Student: The target is bacterial CRISPR-associated protein Cas2.

Target sequence: MAVYCISYDLKSDEYKNLIEAIKAYGLWWHQSESTWFIETTQTAKQILENLKVFLKSGDKLIIIQVKQHWCALGHTEKEYDWMKSRKF

Starting minibinder sequence: SNPFLEYLLSKAKTPKAKRMAVFLTILKAQIEIMLSGKYYDERLLKKAQKLSKRMYNALESGKVSDKEAKAFIKEARDFAEEAHEVFNQ

Folding the sequences together gives this model.
């Protein structure tokens, strides 16, 4: 099990298919407009291979594994609880 | 590389069928999470396994229509929403 930060920048406004694929992981937090966190058994490369199917030329996508040493500001208690309940 | 996804993409004839192949691959990752014991629910596991088999058989046939692929994607999305609600309590 690992936790990943997913961030994207799409040239078009067609985000729906990508967002549905991210949500399909079942364990997710939509932290901000284009930033998601997921927990999964897949590697960053496997996640990229899945999600790139929904990307077009010029789109940007990054997948970064997150470790236990994180901090954040400006979120609700429920949002912090999601991250605190992960096992890194 | 993911050989399972590569195989399914080779069978998928349309853009919607290729999207369906991705959703099946992700669904199998959810099954793996439940089998590892961290986020286990027997009802959800059986539901995911049945859906996974139906999606795999349809994709492997090489004859999935866009309408069928859209329906399967909806089923996978609905399952993921249910799993999210159960495991994020």

Tutor: Every structure, gain, loss and neutral effect here is computed rather than measured.

Student: How does the candidate with binder replacements V22L/A80G fare?

Tutor: It ranks worse than the starting design, which remains the baseline. In binder helix 2, Leu22 keeps valine's contacts with target Asn50 and Val53 but loses Phe54. In helix 4, Gly80 lacks the methyl group that rests on target Ala24. Either loss could matter, as could glycine's tendency to destabilize helices.

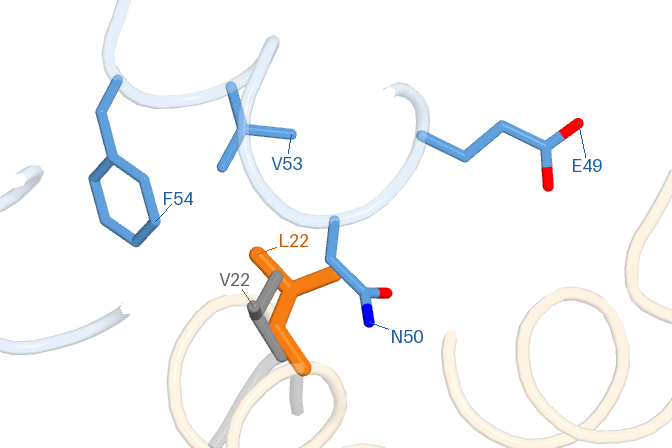
V22L near target Asn50, Val53 and Phe54, with the old side chain gray, the new one orange and target residues blue. These views use one predicted model apiece and draw its polar contacts as dashes; a bond that most other predictions lack is treated as absent in the text.

Student: What about V22S/I26M/E32S/A80W?

Tutor: This candidate comes out behind in the prediction. Binder Ser22 and Met26 keep their predecessors' partners, and Trp80 adds target Glu20 and Lys23, but Ser32 loses glutamate's hydrogen bond to target Thr41. Polar serine may also be a poor match for the target's hydrophobic Val53 and Phe54.

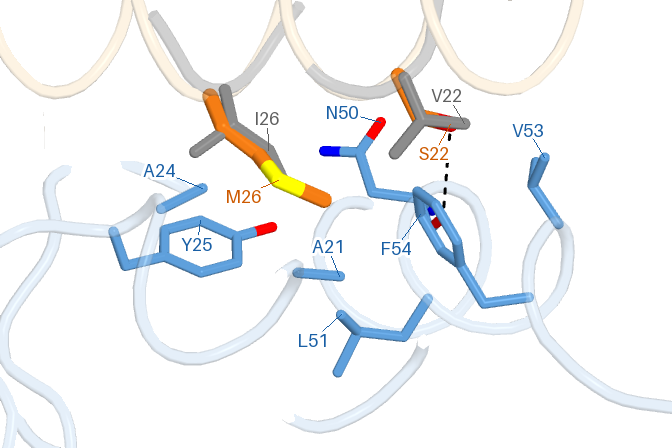
I26M and V22S with target Ala21, Ala24, Tyr25, Asn50, Val53 and Phe54.

Student: What does A29Q/A80I do?

Tutor: It is predicted to be very damaging. Binder Gln29 gains hydrogen bonds to target Gln42 and Asn50, and Ile80 still meets target Ala24. Elsewhere, however, packing contacts with target Ala21, Glu49 and Asn50 disappear. Larger side chains in place of these alanines may shift the whole binder.

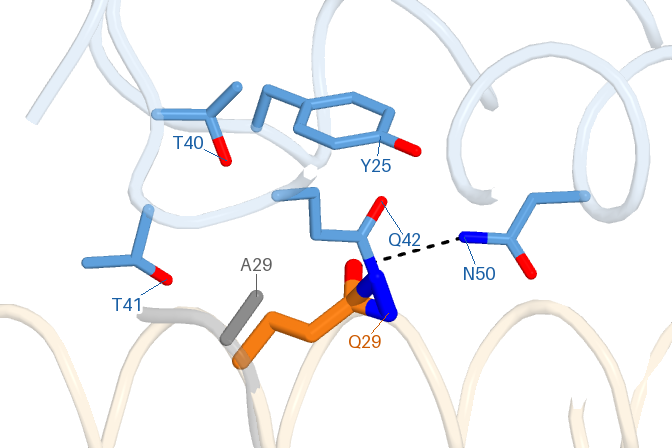
A29Q beside target Tyr25, Gln42 and Asn50.

Student: And Q30R/F87Y?

Tutor: That is inferior by the score. Binder Arg30 keeps glutamine's contact with target Tyr25 and adds Gly26, while either ring at binder position 87 only grazes target Leu27. Binder Tyr39 loses its packing against target Met1 and Glu39, so the cost may be indirect.

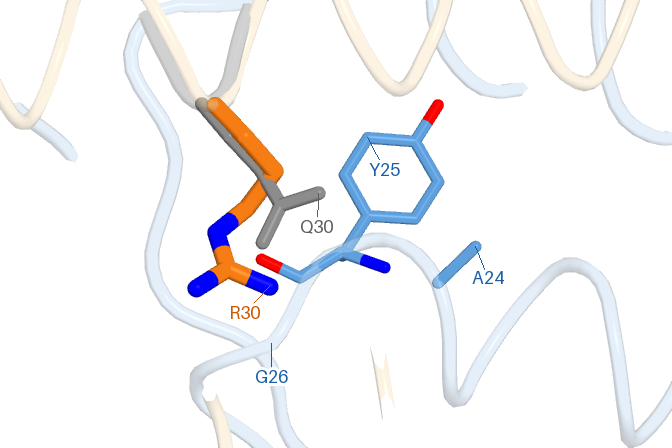
Q30R beside target Ala24, Tyr25 and Gly26.

Student: How does S1Y/T25Y compare?

Tutor: It ranks worse. Binder position 1 stays marginal to the interface. Binder Tyr25 lies against target Gln42 and Asn50, which threonine hardly reaches, and hydrogen-bonds to Gln46. These added contacts do not explain the decline, although binder His84 does lose its packing against target Gly26.

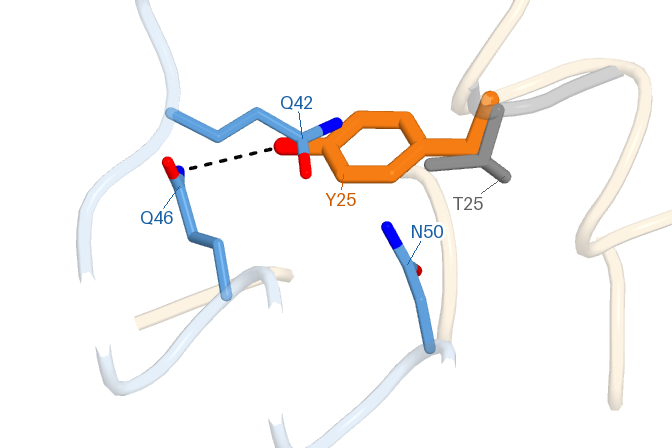
T25Y with target Gln42, Gln46 and Asn50.

Student: What happens with F23Y/Y39V?

Tutor: The pair is predicted to be tolerated, with no gain, so the baseline stays. Binder Tyr23 covers target Glu20, Ala21, Ala24 and Phe54 just as phenylalanine does. In a binder loop, Val39 gives up tyrosine's packing and its hydrogen bonds to target Glu39 and Arg86. The contacts leave unclear why this costs so little.

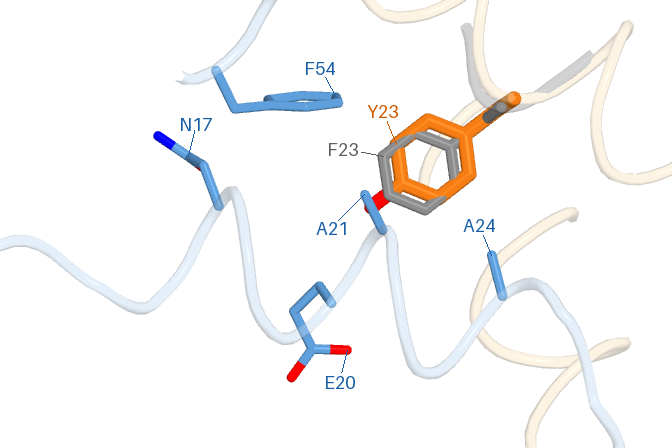
F23Y among target Glu20, Ala21, Ala24 and Phe54.

Student: And V22W/I26Q?

Tutor: It ranks far worse, and the binder cannot be placed reliably. In the baseline, binder Val22 and Ile26 cover a largely hydrophobic target patch including Ala21, Tyr25, Val53 and Phe54. A bulky indole and a polar amide plausibly disrupt that fit.

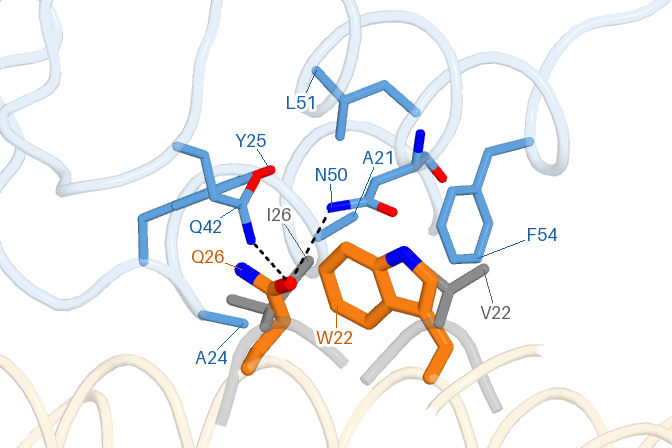
V22W and I26Q with target Ala21, Tyr25, Asn50 and Phe54.

Student: What does T25N/I33V do?

Tutor: It is predicted to be advantageous and becomes the baseline. Binder Asn25 turns a glancing contact with target Asn50 into a hydrogen bond, a natural pairing of amides. Binder Val33 keeps target Met1 and trades Leu27 for Thr40. Binder His84 also gains a hydrogen bond to target Trp28. Neither replacement can be credited alone.

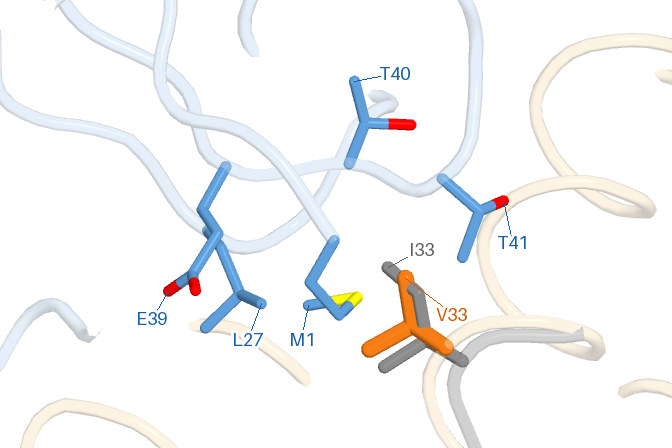
I33V near target Met1, Leu27 and Thr40.

Student: How about I26Y/Q30I/Y39H/A83L?

Tutor: This candidate comes out far behind in the prediction, with no dependable model of the complex. It alters binder Ile26, Gln30 and Tyr39, all interface residues, along with peripheral Ala83. A ring at 26 may be too large, and isoleucine cannot reproduce Gln30's side-chain hydrogen bond to the backbone of target Ala24, but these are guesses at the cause.

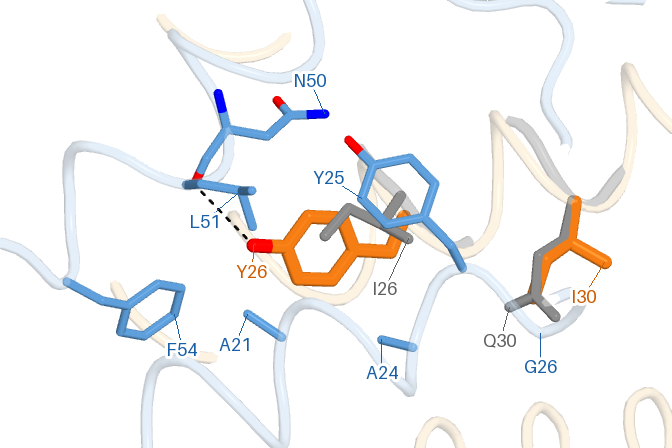
I26Y and Q30I with target Ala21, Ala24, Tyr25 and Gly26.

Student: And A17F/N25D?

Tutor: It is superior by the score, and both replacements carry forward. Binder Asp25 keeps the hydrogen bond to target Asn50, packs against it, and also bonds to target Gln42. A carboxylate is well suited to accepting hydrogen bonds from amides. Binder position 17 has no stable target contact before or after, so Asp25 is the likelier cause, though it is not isolated.

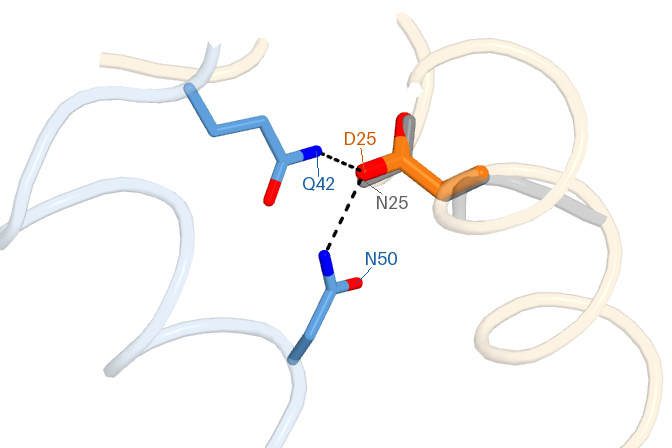
N25D beside target Gln42 and Asn50.

Student: What about K28Y/K38E?

Tutor: It ranks about level, leaving the baseline unchanged. Binder position 28 makes no lasting target contact either way. Binder Glu38 settles against target Lys87, which lysine only brushes, but bringing opposite charges together here yields no evident benefit.

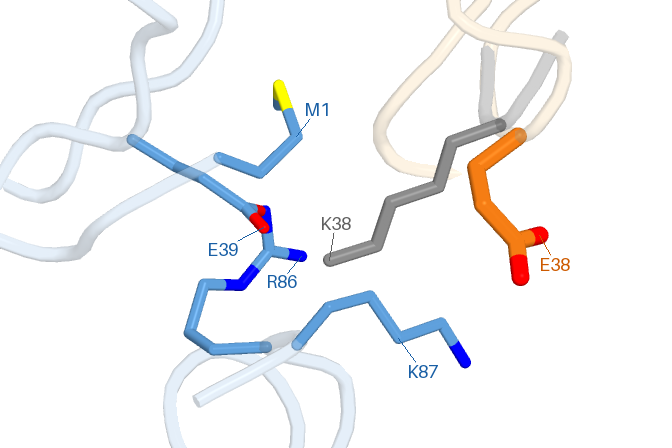
K38E near target Glu39, Arg86 and Lys87.

Student: How does R19N/F23H/N57E/R77L fare?

Tutor: It comes out ahead in the prediction and is the new baseline. Binder Asn19 keeps target Phe54, His23 only skims the target helix that phenylalanine rests on, and position 57 stays out of steady contact. Binder Leu77 still touches target Glu20, losing arginine's salt bridge but also its like-charge encounter with target Lys16. Less positive charge near that lysine may help, though the individual effects cannot be separated.

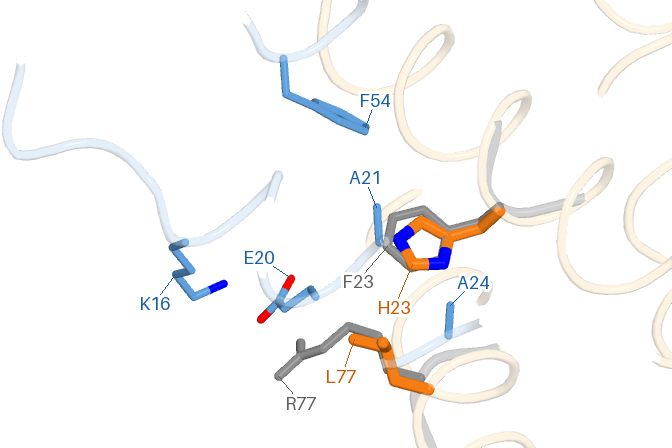
F23H and R77L with target Lys16, Glu20, Ala21 and Ala24.

Student: And A29I/Y39F/L77K/A83S?

Tutor: That set is predicted to be damaging. Binder Lys77 restores the salt bridge to target Glu20, along with positive charge near Lys16. Binder Phe39 lacks the hydroxyl for bonding to target Glu39 and Arg86. Binder Ile29 and Ser83 keep their partners, but Asp25, Gln30 and Glu32 all lose packing, perhaps because the bulkier Ile29 lifts their helix.

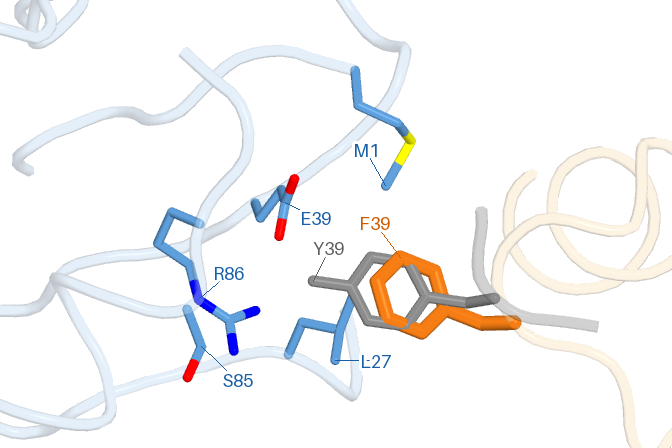
Y39F among target Met1, Leu27, Glu39 and Arg86.

Student: What does N19R/Q30R do?

Tutor: It ranks worse. Binder Arg19 gains a salt bridge to target Glu20 and a hydrogen bond to Asn17, yet also approaches Lys16. Binder Arg30 loses the hydrogen bond to the backbone of target Ala24. Both candidates containing Q30R fall behind, which casts suspicion on it without proving it responsible.

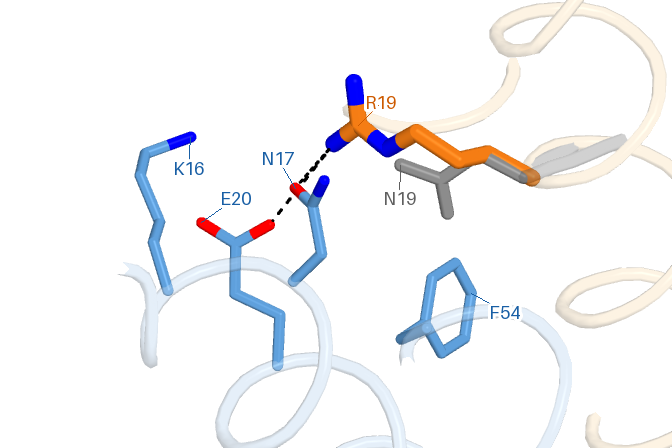
N19R near target Lys16, Asn17, Glu20 and Phe54.

Student: How about V22M/D25S?

Tutor: By the score, it is greatly inferior. Binder Met22 touches the same residues as valine. Binder Ser25 still hydrogen-bonds to target Asn50, but loses the packing there and the bond to Gln42. Serine may be too short to link those amides, and methionine may fit less neatly than valine.

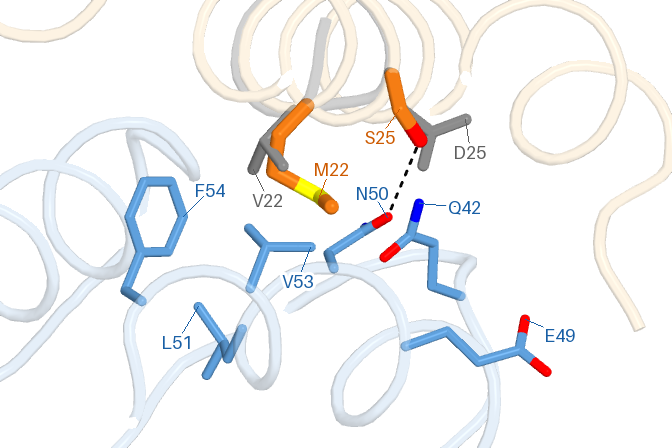
V22M and D25S with target Gln42, Asn50, Val53 and Phe54.

Student: And I26V/Y39M?

Tutor: The pair comes out behind in the prediction. Binder Val26, a carbon smaller than isoleucine, keeps target Ala24 and Tyr25 but loses Ala21 and Asn50. Binder Met39 retains only target Leu27. Since losing Tyr39 is tolerated in an earlier candidate, I suspect the reduced reach at 26.

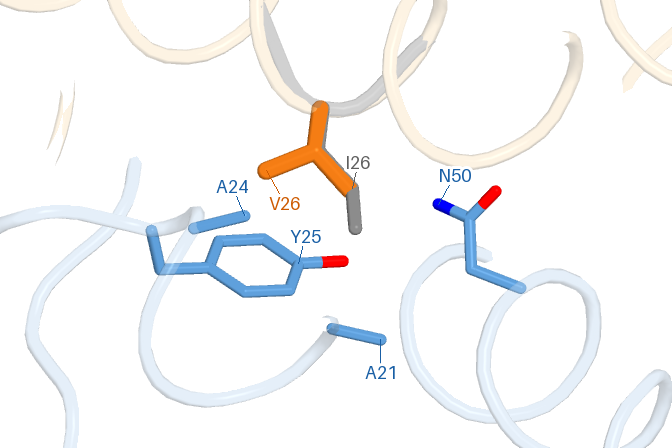
I26V among target Ala21, Ala24, Tyr25 and Asn50.

Student: What happens with L9Y/E32D/V33I/A83Y?

Tutor: It is roughly equal by the score, so the baseline stands. The binder's shorter Asp32 loses the hydrogen bond to target Thr41, while its Ile33 contacts Thr41 in place of Thr40. Binder Tyr83 gains packing against target Gly26 and Leu27, and binder position 9 remains peripheral. Gains and losses may cancel.

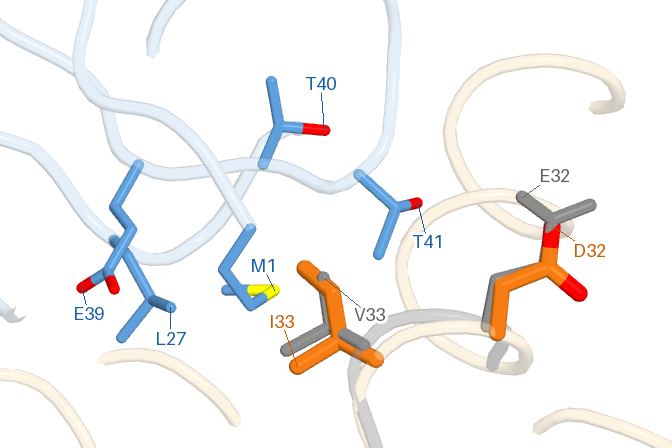
V33I and E32D near target Met1, Thr40 and Thr41.

Student: What about L77H/A80L?

Tutor: It ranks far worse. Binder positions 77 and 80 still meet target Glu20 and Ala24, respectively, but binder Ile26, Val33 and Tyr39 each lose some packing. As with A80I, extra bulk against target Ala24 may disturb the fit farther away.

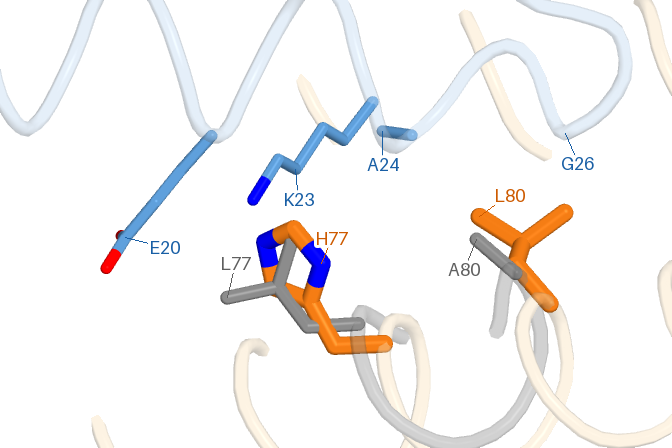
A80L and L77H beside target Glu20, Lys23 and Ala24.

Student: And I26M/H84Q?

Tutor: This candidate is predicted to be damaging. Binder Met26 keeps isoleucine's partners, though its flexible chain may be costlier to hold still. Binder Gln84 bonds to the backbone at target Gly26 and Trp28, but lacks histidine's packing against Gly26 and its bond to the Trp28 side chain. The ring may suit that site better.

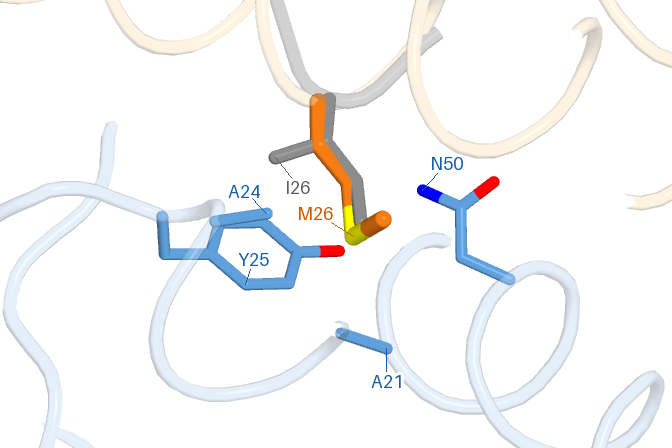
I26M among target Ala21, Ala24, Tyr25 and Asn50.

Student: Which design is best overall?

Tutor: The baseline carrying A17F/R19N/F23H/T25D/I33V/N57E/R77L. It ranks far better than the start, and its interface is predicted with confidence.

Final sequence: SNPFLEYLLSKAKTPKFKNMAVHLDILKAQIEVMLSGKYYDERLLKKAQKLSKRMYEALESGKVSDKEAKAFIKEALDFAEEAHEVFNQ

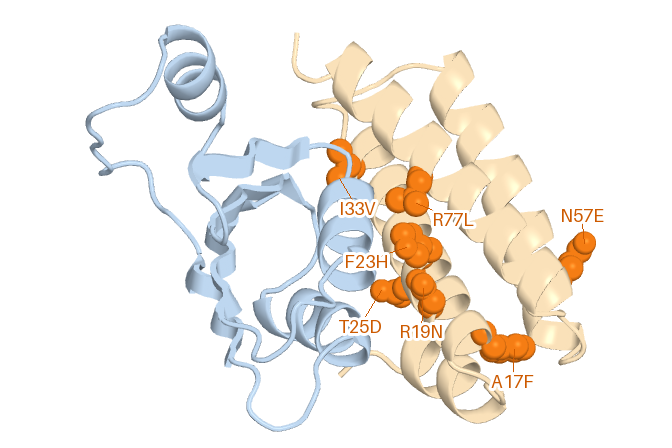
The final complex, with the target pale blue, the binder pale orange and side chains that differ from the start as orange spheres.

Student: So what does this target want from a binder?

Tutor: On binder helix 2, the predictions favor compact, branched hydrophobic side chains: Val22 against target Val53 and Phe54, and Ile26 against target Ala21, Ala24 and Tyr25. Beside them, they favor a short hydrogen-bond acceptor, Asp25, for target Gln42 and Asn50, and a neutral amide, Gln30, for the backbone of target Ala24.

They also favor small alanines at binder positions 29 and 80, His84 against target Gly26 and Trp28, and uncharged residues at binder positions 19 and 77, near target Lys16. Binder Glu32 and Tyr39 supply hydrogen bonds, but each is replaceable in at least one combination.

The patterns to avoid appear to be resizing or adding polarity at binder positions 22 and 26, bulk at 29 or 80, glycine at 80, and arginine at 30. Because the replacements come in groups, these preferences are inferences, and a new contact is always worth weighing against what is lost elsewhere.